A tryptophan on one of the target's helices stood at the centre of the binding site, surrounded by framework and loop residues of a nanobody (VHH). The target was a RelE/ParE family toxin of a type II toxin-antitoxin system from Bacteroidota, or possibly one domain of it.

Target sequence: MKVSFERIFEKDAKKLPTEIQQKLKNLISTVQWADSLSKINASKMEAAKNAYRIRIGHYRVGFYLIKDEIIFSRVLNRKEMYRYFPKK

Starting nanobody: QVQLQESGGGLVQTGGSLRLSCKASGRTFGITENAWSRQAPGKQREFVASIDRKTGSTYYSGSVKGRFTVSRDNAKETVYLQMNDLKPEDSAVYYCAALQPEEEPDRRRFEPYWGRGTQVTVSS

Folding the sequences together gives this model.
């Protein structure tokens, strides 16, 4: 699938523990090299159009799905994710 | 354009081995990552393995980890998939892929380029 990373997502990802970075890379590879999102367990967020969230341990990955493009926006702990994602 | 051609597929017995090759030609100097995916009949394409061109770091799906090895020969512009201890559930069309990044004002975009695929069939 087509995948994009916002600049702030790249900054968020660099701050993650190594184990979480590995799990994040596996998640990204699962969708990057696949035909759909069907193999990941994403939750749609009611607060905004096309906003989704995935759990990785104590962290959450926030992304938008627009047509066939996945736009990774944030990766934060649970508390910060609710504060900062989705953006308006 | 990047063009990718797979080879090395075929029929093999359970427990056997195969080595797949993927030769890249055309505009290859922008490639940042190579991968292998596979598609069995009636299923969607799934990730198998990837290799970062710059660091050489490798990543595997859980179903192939420990049995498959991805590697790259930069001089030949070729990516390999060594498949050992093959099982009937490994039967699929195997596709190689490459990424070239596109810069956008607020994000980096990655769309994969795919080869035509090579059939791997593992018999009981």

Every structure and every effect on binding described here came from computation, not experiment. Residues are numbered sequentially along each chain, not by an antibody convention.

The tryptophan, target W33, touched binder E33, A35, F47, A97, L99, P112 and W114. Nearby, the binder's CDR3 loop ran along a target strand, pairing with the backbone of V3 and F5. Each trial edited the best design so far, called the baseline.

## Trial 1: S50T

With S50T in CDR2, the nanobody was expected to bind about as well as before, and the baseline stood. Serine had only grazed target S29 and W33, whereas threonine, larger by a methyl group, packed against W33. Binder E33 lost its salt bridge to target K25, which may have offset that gain.

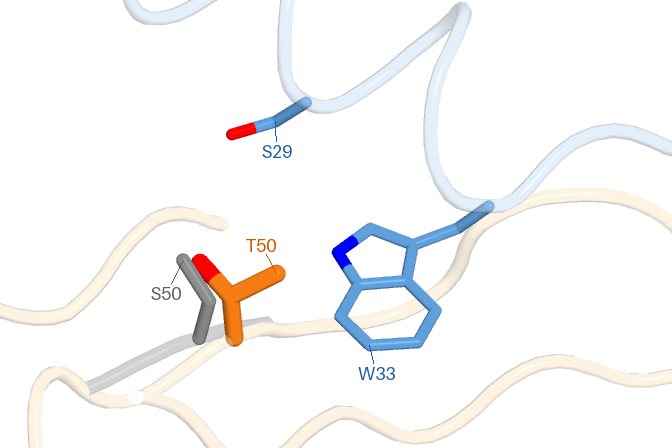
S50T beside target S29 and W33, with the old side chain in gray, the new one in orange and target residues in blue. Only one of the repeated predictions is pictured each time, with dashes for its possible hydrogen bonds; only those that persist from model to model count as bonds in the text.

## Trial 2: R107Q

R107Q in CDR3 was expected to give a weaker binder and was dropped. The arginine had lain against target S4 and I71 and formed a salt bridge with E69, which a shorter, neutral glutamine cannot make. That loss was a plausible cause, but the variant could not be placed reliably on the target, so its contacts were unknown.

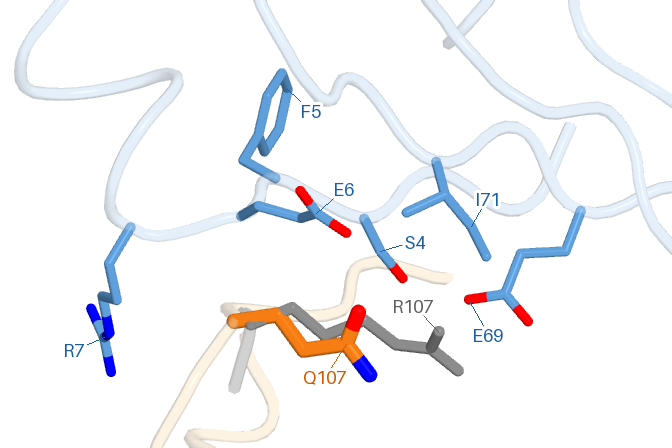
R107Q with target S4, E69, I71 and their neighbours.

## Trial 3: L99T

The CDR3 edit L99T produced what was expected to be a far stronger binder, and it became the baseline. Leucine had contacted target Q32 and W33, while threonine touched only W33. A small, partly polar side chain may have suited the space beside the polar Q32 better than a bulky hydrocarbon did.

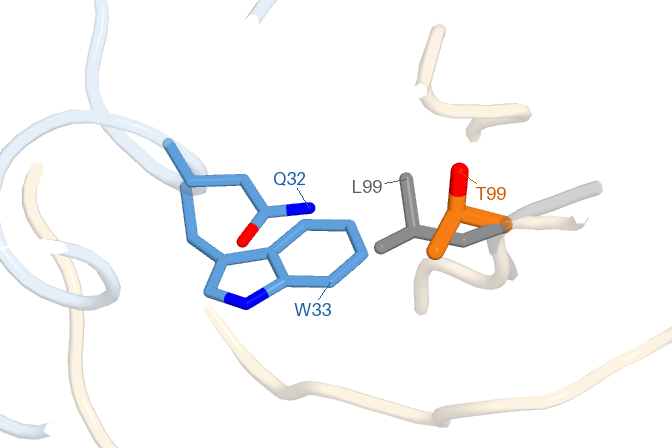
L99T next to target Q32 and W33.

## Trial 4: R107P and F110L

Together, R107P and F110L in CDR3 were expected to make a much weaker binder, and neither was kept. Proline had no lasting contact to replace the arginine's hold on target S4, E69 and I71. Leucine preserved the phenylalanine's backbone hydrogen bond to target V3 and its packing with V3 and F5. Elsewhere, binder R45 lost its salt bridge to target D35, and binder E104 its hydrogen bond to target R7. Proline seemed the likelier culprit, although neither edit was tried alone.

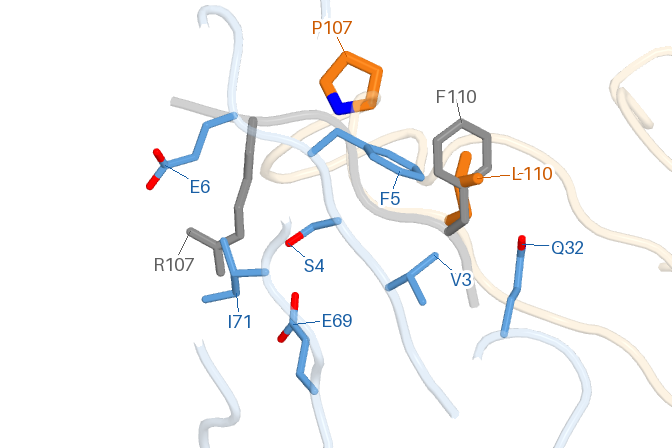
R107P and F110L among target residues including V3, S4, F5, E69 and I71.

## Trial 5: A98V and F110Y

A stronger binder was expected from A98V with F110Y, and both CDR3 edits entered the baseline. Valine, like alanine, only brushed target W33. Tyrosine kept the backbone bond to target V3 and the packing with F5, but no longer packed against V3. Binder R107 gained a contact with target E6. These small shifts did not clearly explain the gain, and neither edit could be credited separately.

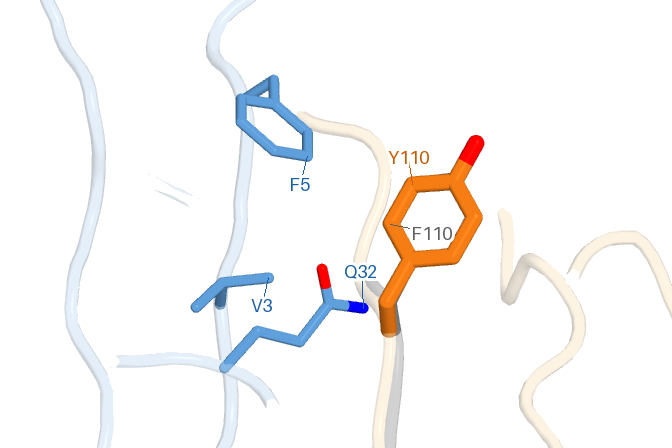
F110Y with target V3, F5 and Q32.

## Trial 6: E33Q

E33Q in CDR1 left expected binding essentially unchanged and was not adopted. Glutamine still rested against target W33, but exchanged the glutamate's salt bridge to target K25 for a hydrogen bond to Q32. Binder Y110 also gained packing with target V3. The negative charge therefore appeared dispensable when another polar contact took its place.

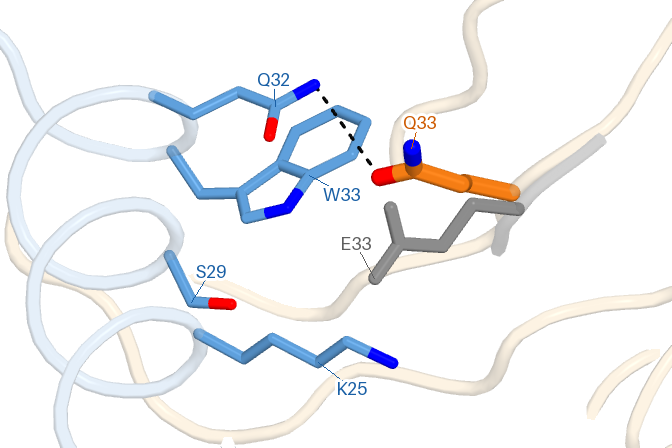
E33Q near target K25, S29, Q32 and W33.

## Trial 7: R107F and E111Y

The variant carrying R107F and E111Y in CDR3 was expected to be a far weaker binder and was set aside. In the baseline, R107 had contacted target S4, E6, E69 and I71, and E111 had leaned on target K2. No dependable model of the new complex emerged. Losing the positive charge opposite E69 fitted the earlier results at position 107, although E111Y may also have contributed.

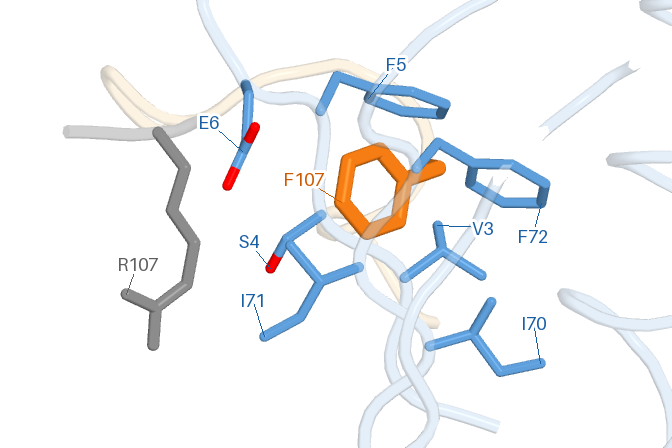
R107F laid onto the earlier design's pose, with target residues including S4, E6 and I71.

## Trial 8: A97L and D106G

Combining A97L and D106G in CDR3 was expected to yield a much weaker binder, so the baseline remained. Leucine packed against target W33 as alanine had. Glycine formed a backbone hydrogen bond with target R7, which aspartate had scarcely reached, but backbone hydrogen bonds from binder R45 to target D35 and from binder E104 to R7 disappeared. Crowding beside W33 or a floppier loop could each have been responsible.

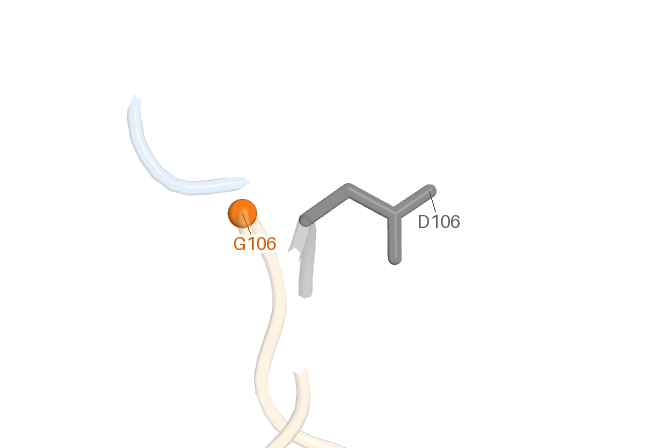
D106G, with no target residue close enough to be drawn.

## Trial 9: S50L and R108W

With S50L in CDR2 and R108W in CDR3, a far weaker binder was expected, and both were discarded. Leucine reached target K25, where serine had lightly touched S29 and W33. Tryptophan retained the backbone bond to target F5 and removed a repulsion with R7, but gave up the arginine's salt bridge to E10. Binder E33 also lost its packing with target W33, and binder R107 with target E6. Added bulk at either position may have disturbed the fit.

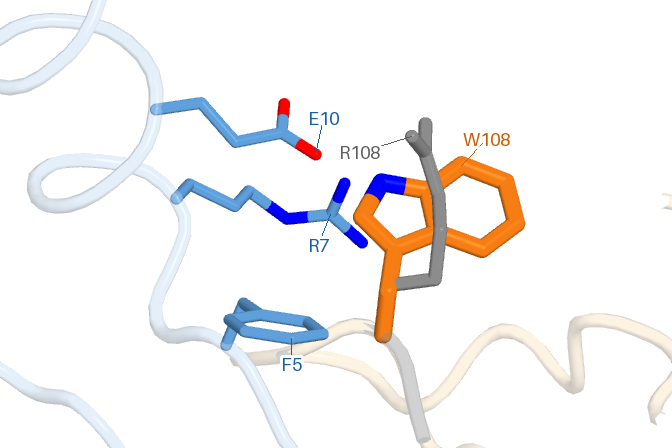
R108W beside target F5, R7 and E10.

## Trial 10: E33Y and P112Q

E33Y in CDR1 with P112Q in CDR3 was expected to be a much weaker binder and went no further. Tyrosine hydrogen-bonded to target K25 but lacked the glutamate's salt bridge and its packing with W33. Glutamine stayed against target W33 and replaced the proline's packing with M1 by hydrogen bonds to the backbone of M1 and Q32. Nearby packing was reshuffled, with binder E111 losing target K2. The new hydrogen bonds may not have repaid the lost contacts and the proline's rigidity.

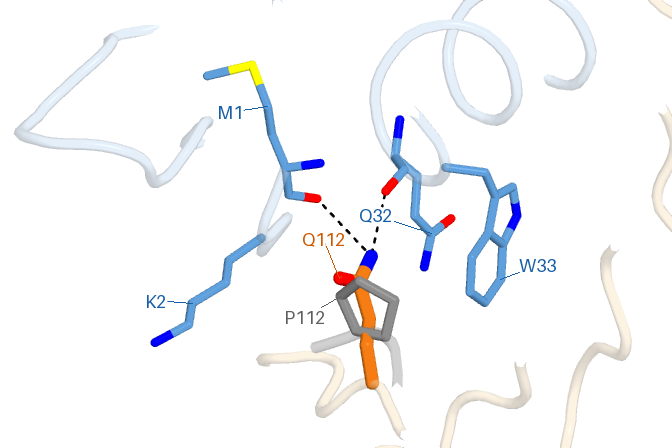
P112Q with target M1, K2, Q32 and W33.

## Trial 11: E104L

E104L in CDR3 was expected to make a stronger binder and was carried forward. The glutamate had made a backbone hydrogen bond to target R7, which leucine hardly touched, and binder E103 lost its salt bridge to R7 as well. In return, binder R108 no longer sat close to the like charge of R7, and binder R109 gained packing with target S4. Any benefit probably came from a resettled loop, since leucine itself added no contact.

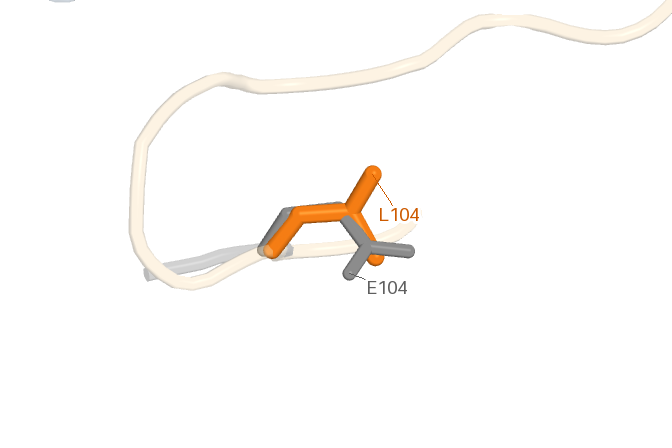
E104L, with no target residue near enough to appear.

## Trial 12: R109G

A weaker binder was expected after R109G in CDR3, so the arginine stayed. It had packed against target S4 and E69 and formed a salt bridge with E69, whereas glycine only skimmed K2, V3 and S4. A new salt bridge between binder E102 and target K2 apparently did not compensate.

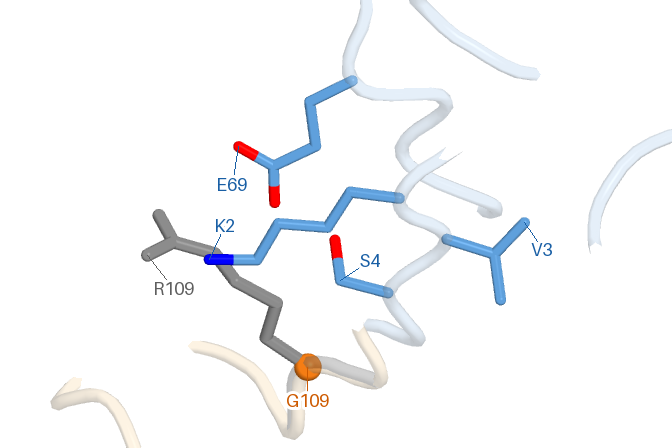
R109G near target K2, V3, S4 and E69.

## Trial 13: T99M

T99M in CDR3 was expected to give a weaker binder and was rejected. Threonine had contacted only target W33, but methionine also reached Q32, as the original leucine had. Binder P112 lost its packing with W33, although binder R109 and Y110 gained some with target K2 and V3, respectively. Both longer side chains had now fared worse than threonine, suggesting limited room at this position.

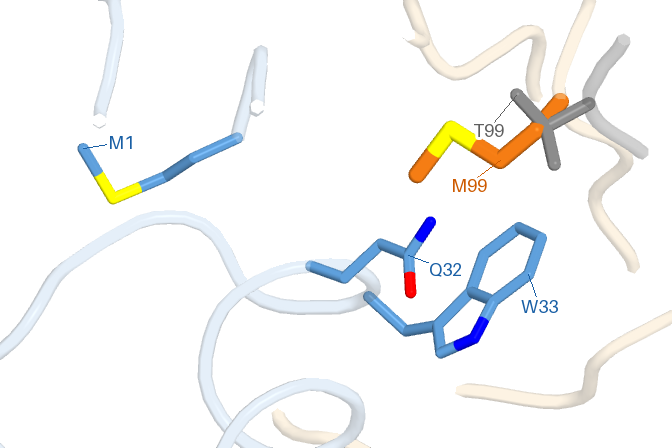
T99M alongside target M1, Q32 and W33.

## Trial 14: Y110W

The Y110W variant in CDR3 was expected to be a weaker binder, and tyrosine was retained. Both residues bonded to the backbone of target V3 and packed against F5. The differences lay along the loop, where binder R107 lost contact with target E6 and binder R108 lost its salt bridge to target E10. The larger ring may have displaced its neighbours.

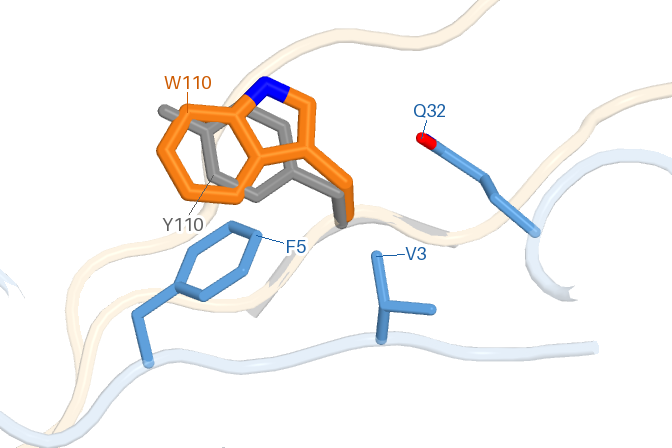
Y110W with target V3, F5 and Q32.

## Trial 15: E33Y and L104Y

Pairing E33Y in CDR1 with L104Y in CDR3 was expected to produce a weaker binder, leaving the baseline in place. Binder Y33 kept the packing with target W33 but not the salt bridge to K25, while Y104 restored a backbone hydrogen bond to target R7. Binder R107 lost its packing with target E6 and I71, and binder R109 its salt bridge to E69. These losses could have explained the result, but the blame could not be divided between the edits.

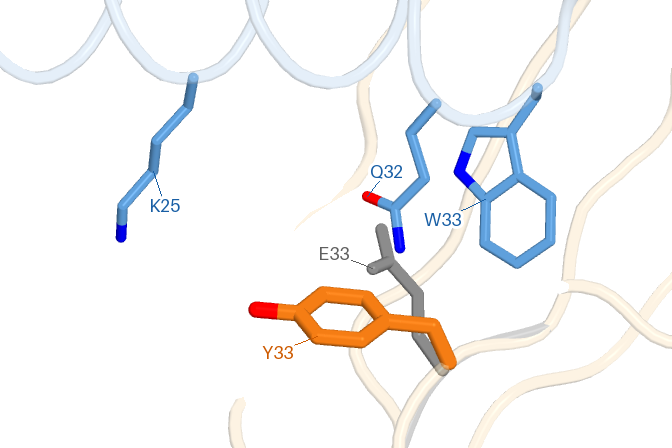
E33Y beside target K25, Q32 and W33.

## Trial 16: Y59L

Y59L in CDR2 made little difference to expected binding and was not kept. Leucine lay against target K25 just as tyrosine had, so a ring seemed unnecessary for contact with the lysine's long side chain. Binder E33 lost its salt bridge to K25 at no evident net cost.

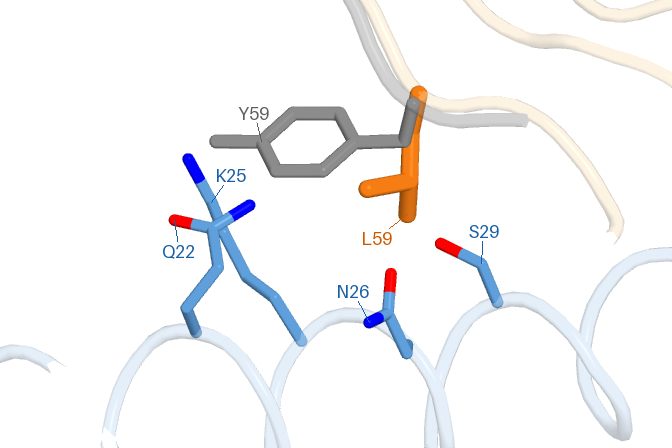
Y59L with target Q22, K25, N26 and S29.

## Trial 17: Y59F and V98I

Neither a stronger nor a weaker binder was expected from Y59F in CDR2 with V98I in CDR3, and the baseline held. Phenylalanine maintained the packing with target K25, and isoleucine, like valine, remained at the fringe of target W33. Both conservative edits left the contacts as they were.

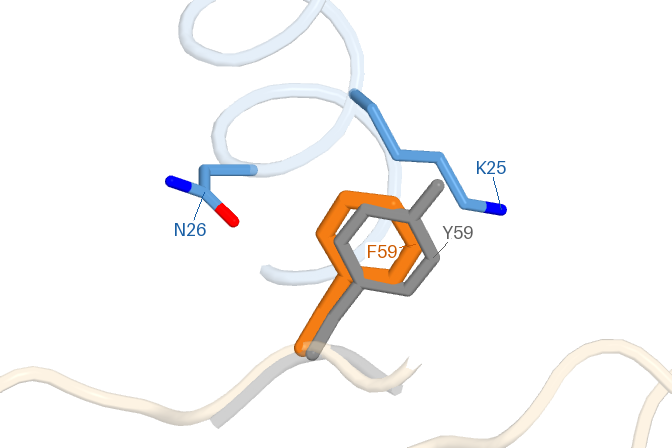
Y59F next to target K25 and N26.

## Trial 18: Y59F

On its own, Y59F was expected to be a comparable binder and was not adopted. The ring rested against target K25 with or without its hydroxyl group, which apparently contributed little. The result also suggested that V98I had been close to neutral in the preceding trial.

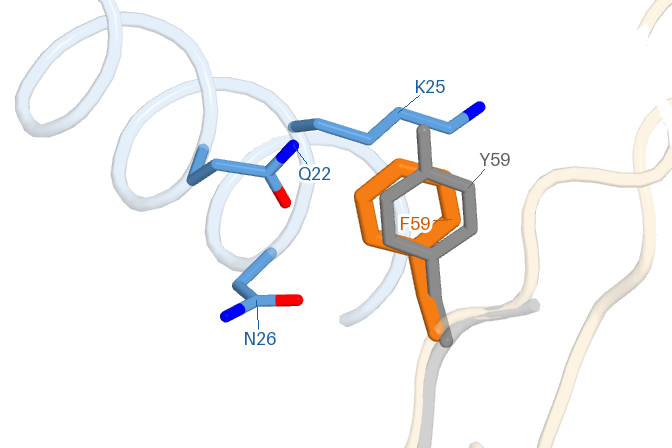
Y59F with target Q22, K25 and N26.

## The resulting design

The best design overall came from trial 11 and carried A98V, L99T, E104L and F110Y, all in CDR3. It was expected to be a far stronger binder than the starting nanobody, and its interface was modelled with confidence.

Final nanobody: QVQLQESGGGLVQTGGSLRLSCKASGRTFGITENAWSRQAPGKQREFVASIDRKTGSTYYSGSVKGRFTVSRDNAKETVYLQMNDLKPEDSAVYYCAVTQPEELPDRRRYEPYWGRGTQVTVSS

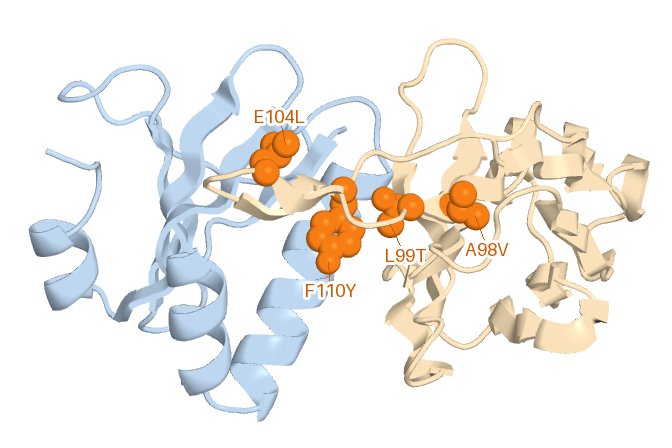
The whole final complex, with the target in pale blue, the binder in pale orange and the side chains that differ from the start as orange spheres.

## What this target wanted

The predictions favored a snug enclosure of target W33 by binder E33, A35, F47, A97, T99, P112 and W114. The clearest preference was for compact threonine at 99 over leucine or methionine. Binder framework residues S37, Q44, R45 and E46 added polar contacts to target W33, S36, D35 and K39, respectively, but were never varied.

Along the target strand, the predictions favored backbone pairing through binder positions 108 and 110, with arginines at 107 and 109 facing target E69. Every variant lacking either arginine fared worse. Binder R108 reached target E10, though it was replaced only alongside another edit. Tyrosine at 110, which arrived with valine at 98, was preferred to tryptophan, and leucine at 104 to glutamate. Position 59 accepted leucine or phenylalanine, and position 33 glutamine.

The changes to avoid, by these predictions, were removing the arginines opposite target E69 and adding bulk at binder positions 99 or 110. A97L, D106G, S50L, R108W, E33Y and P112Q also warranted caution, although each was tried only in a pair.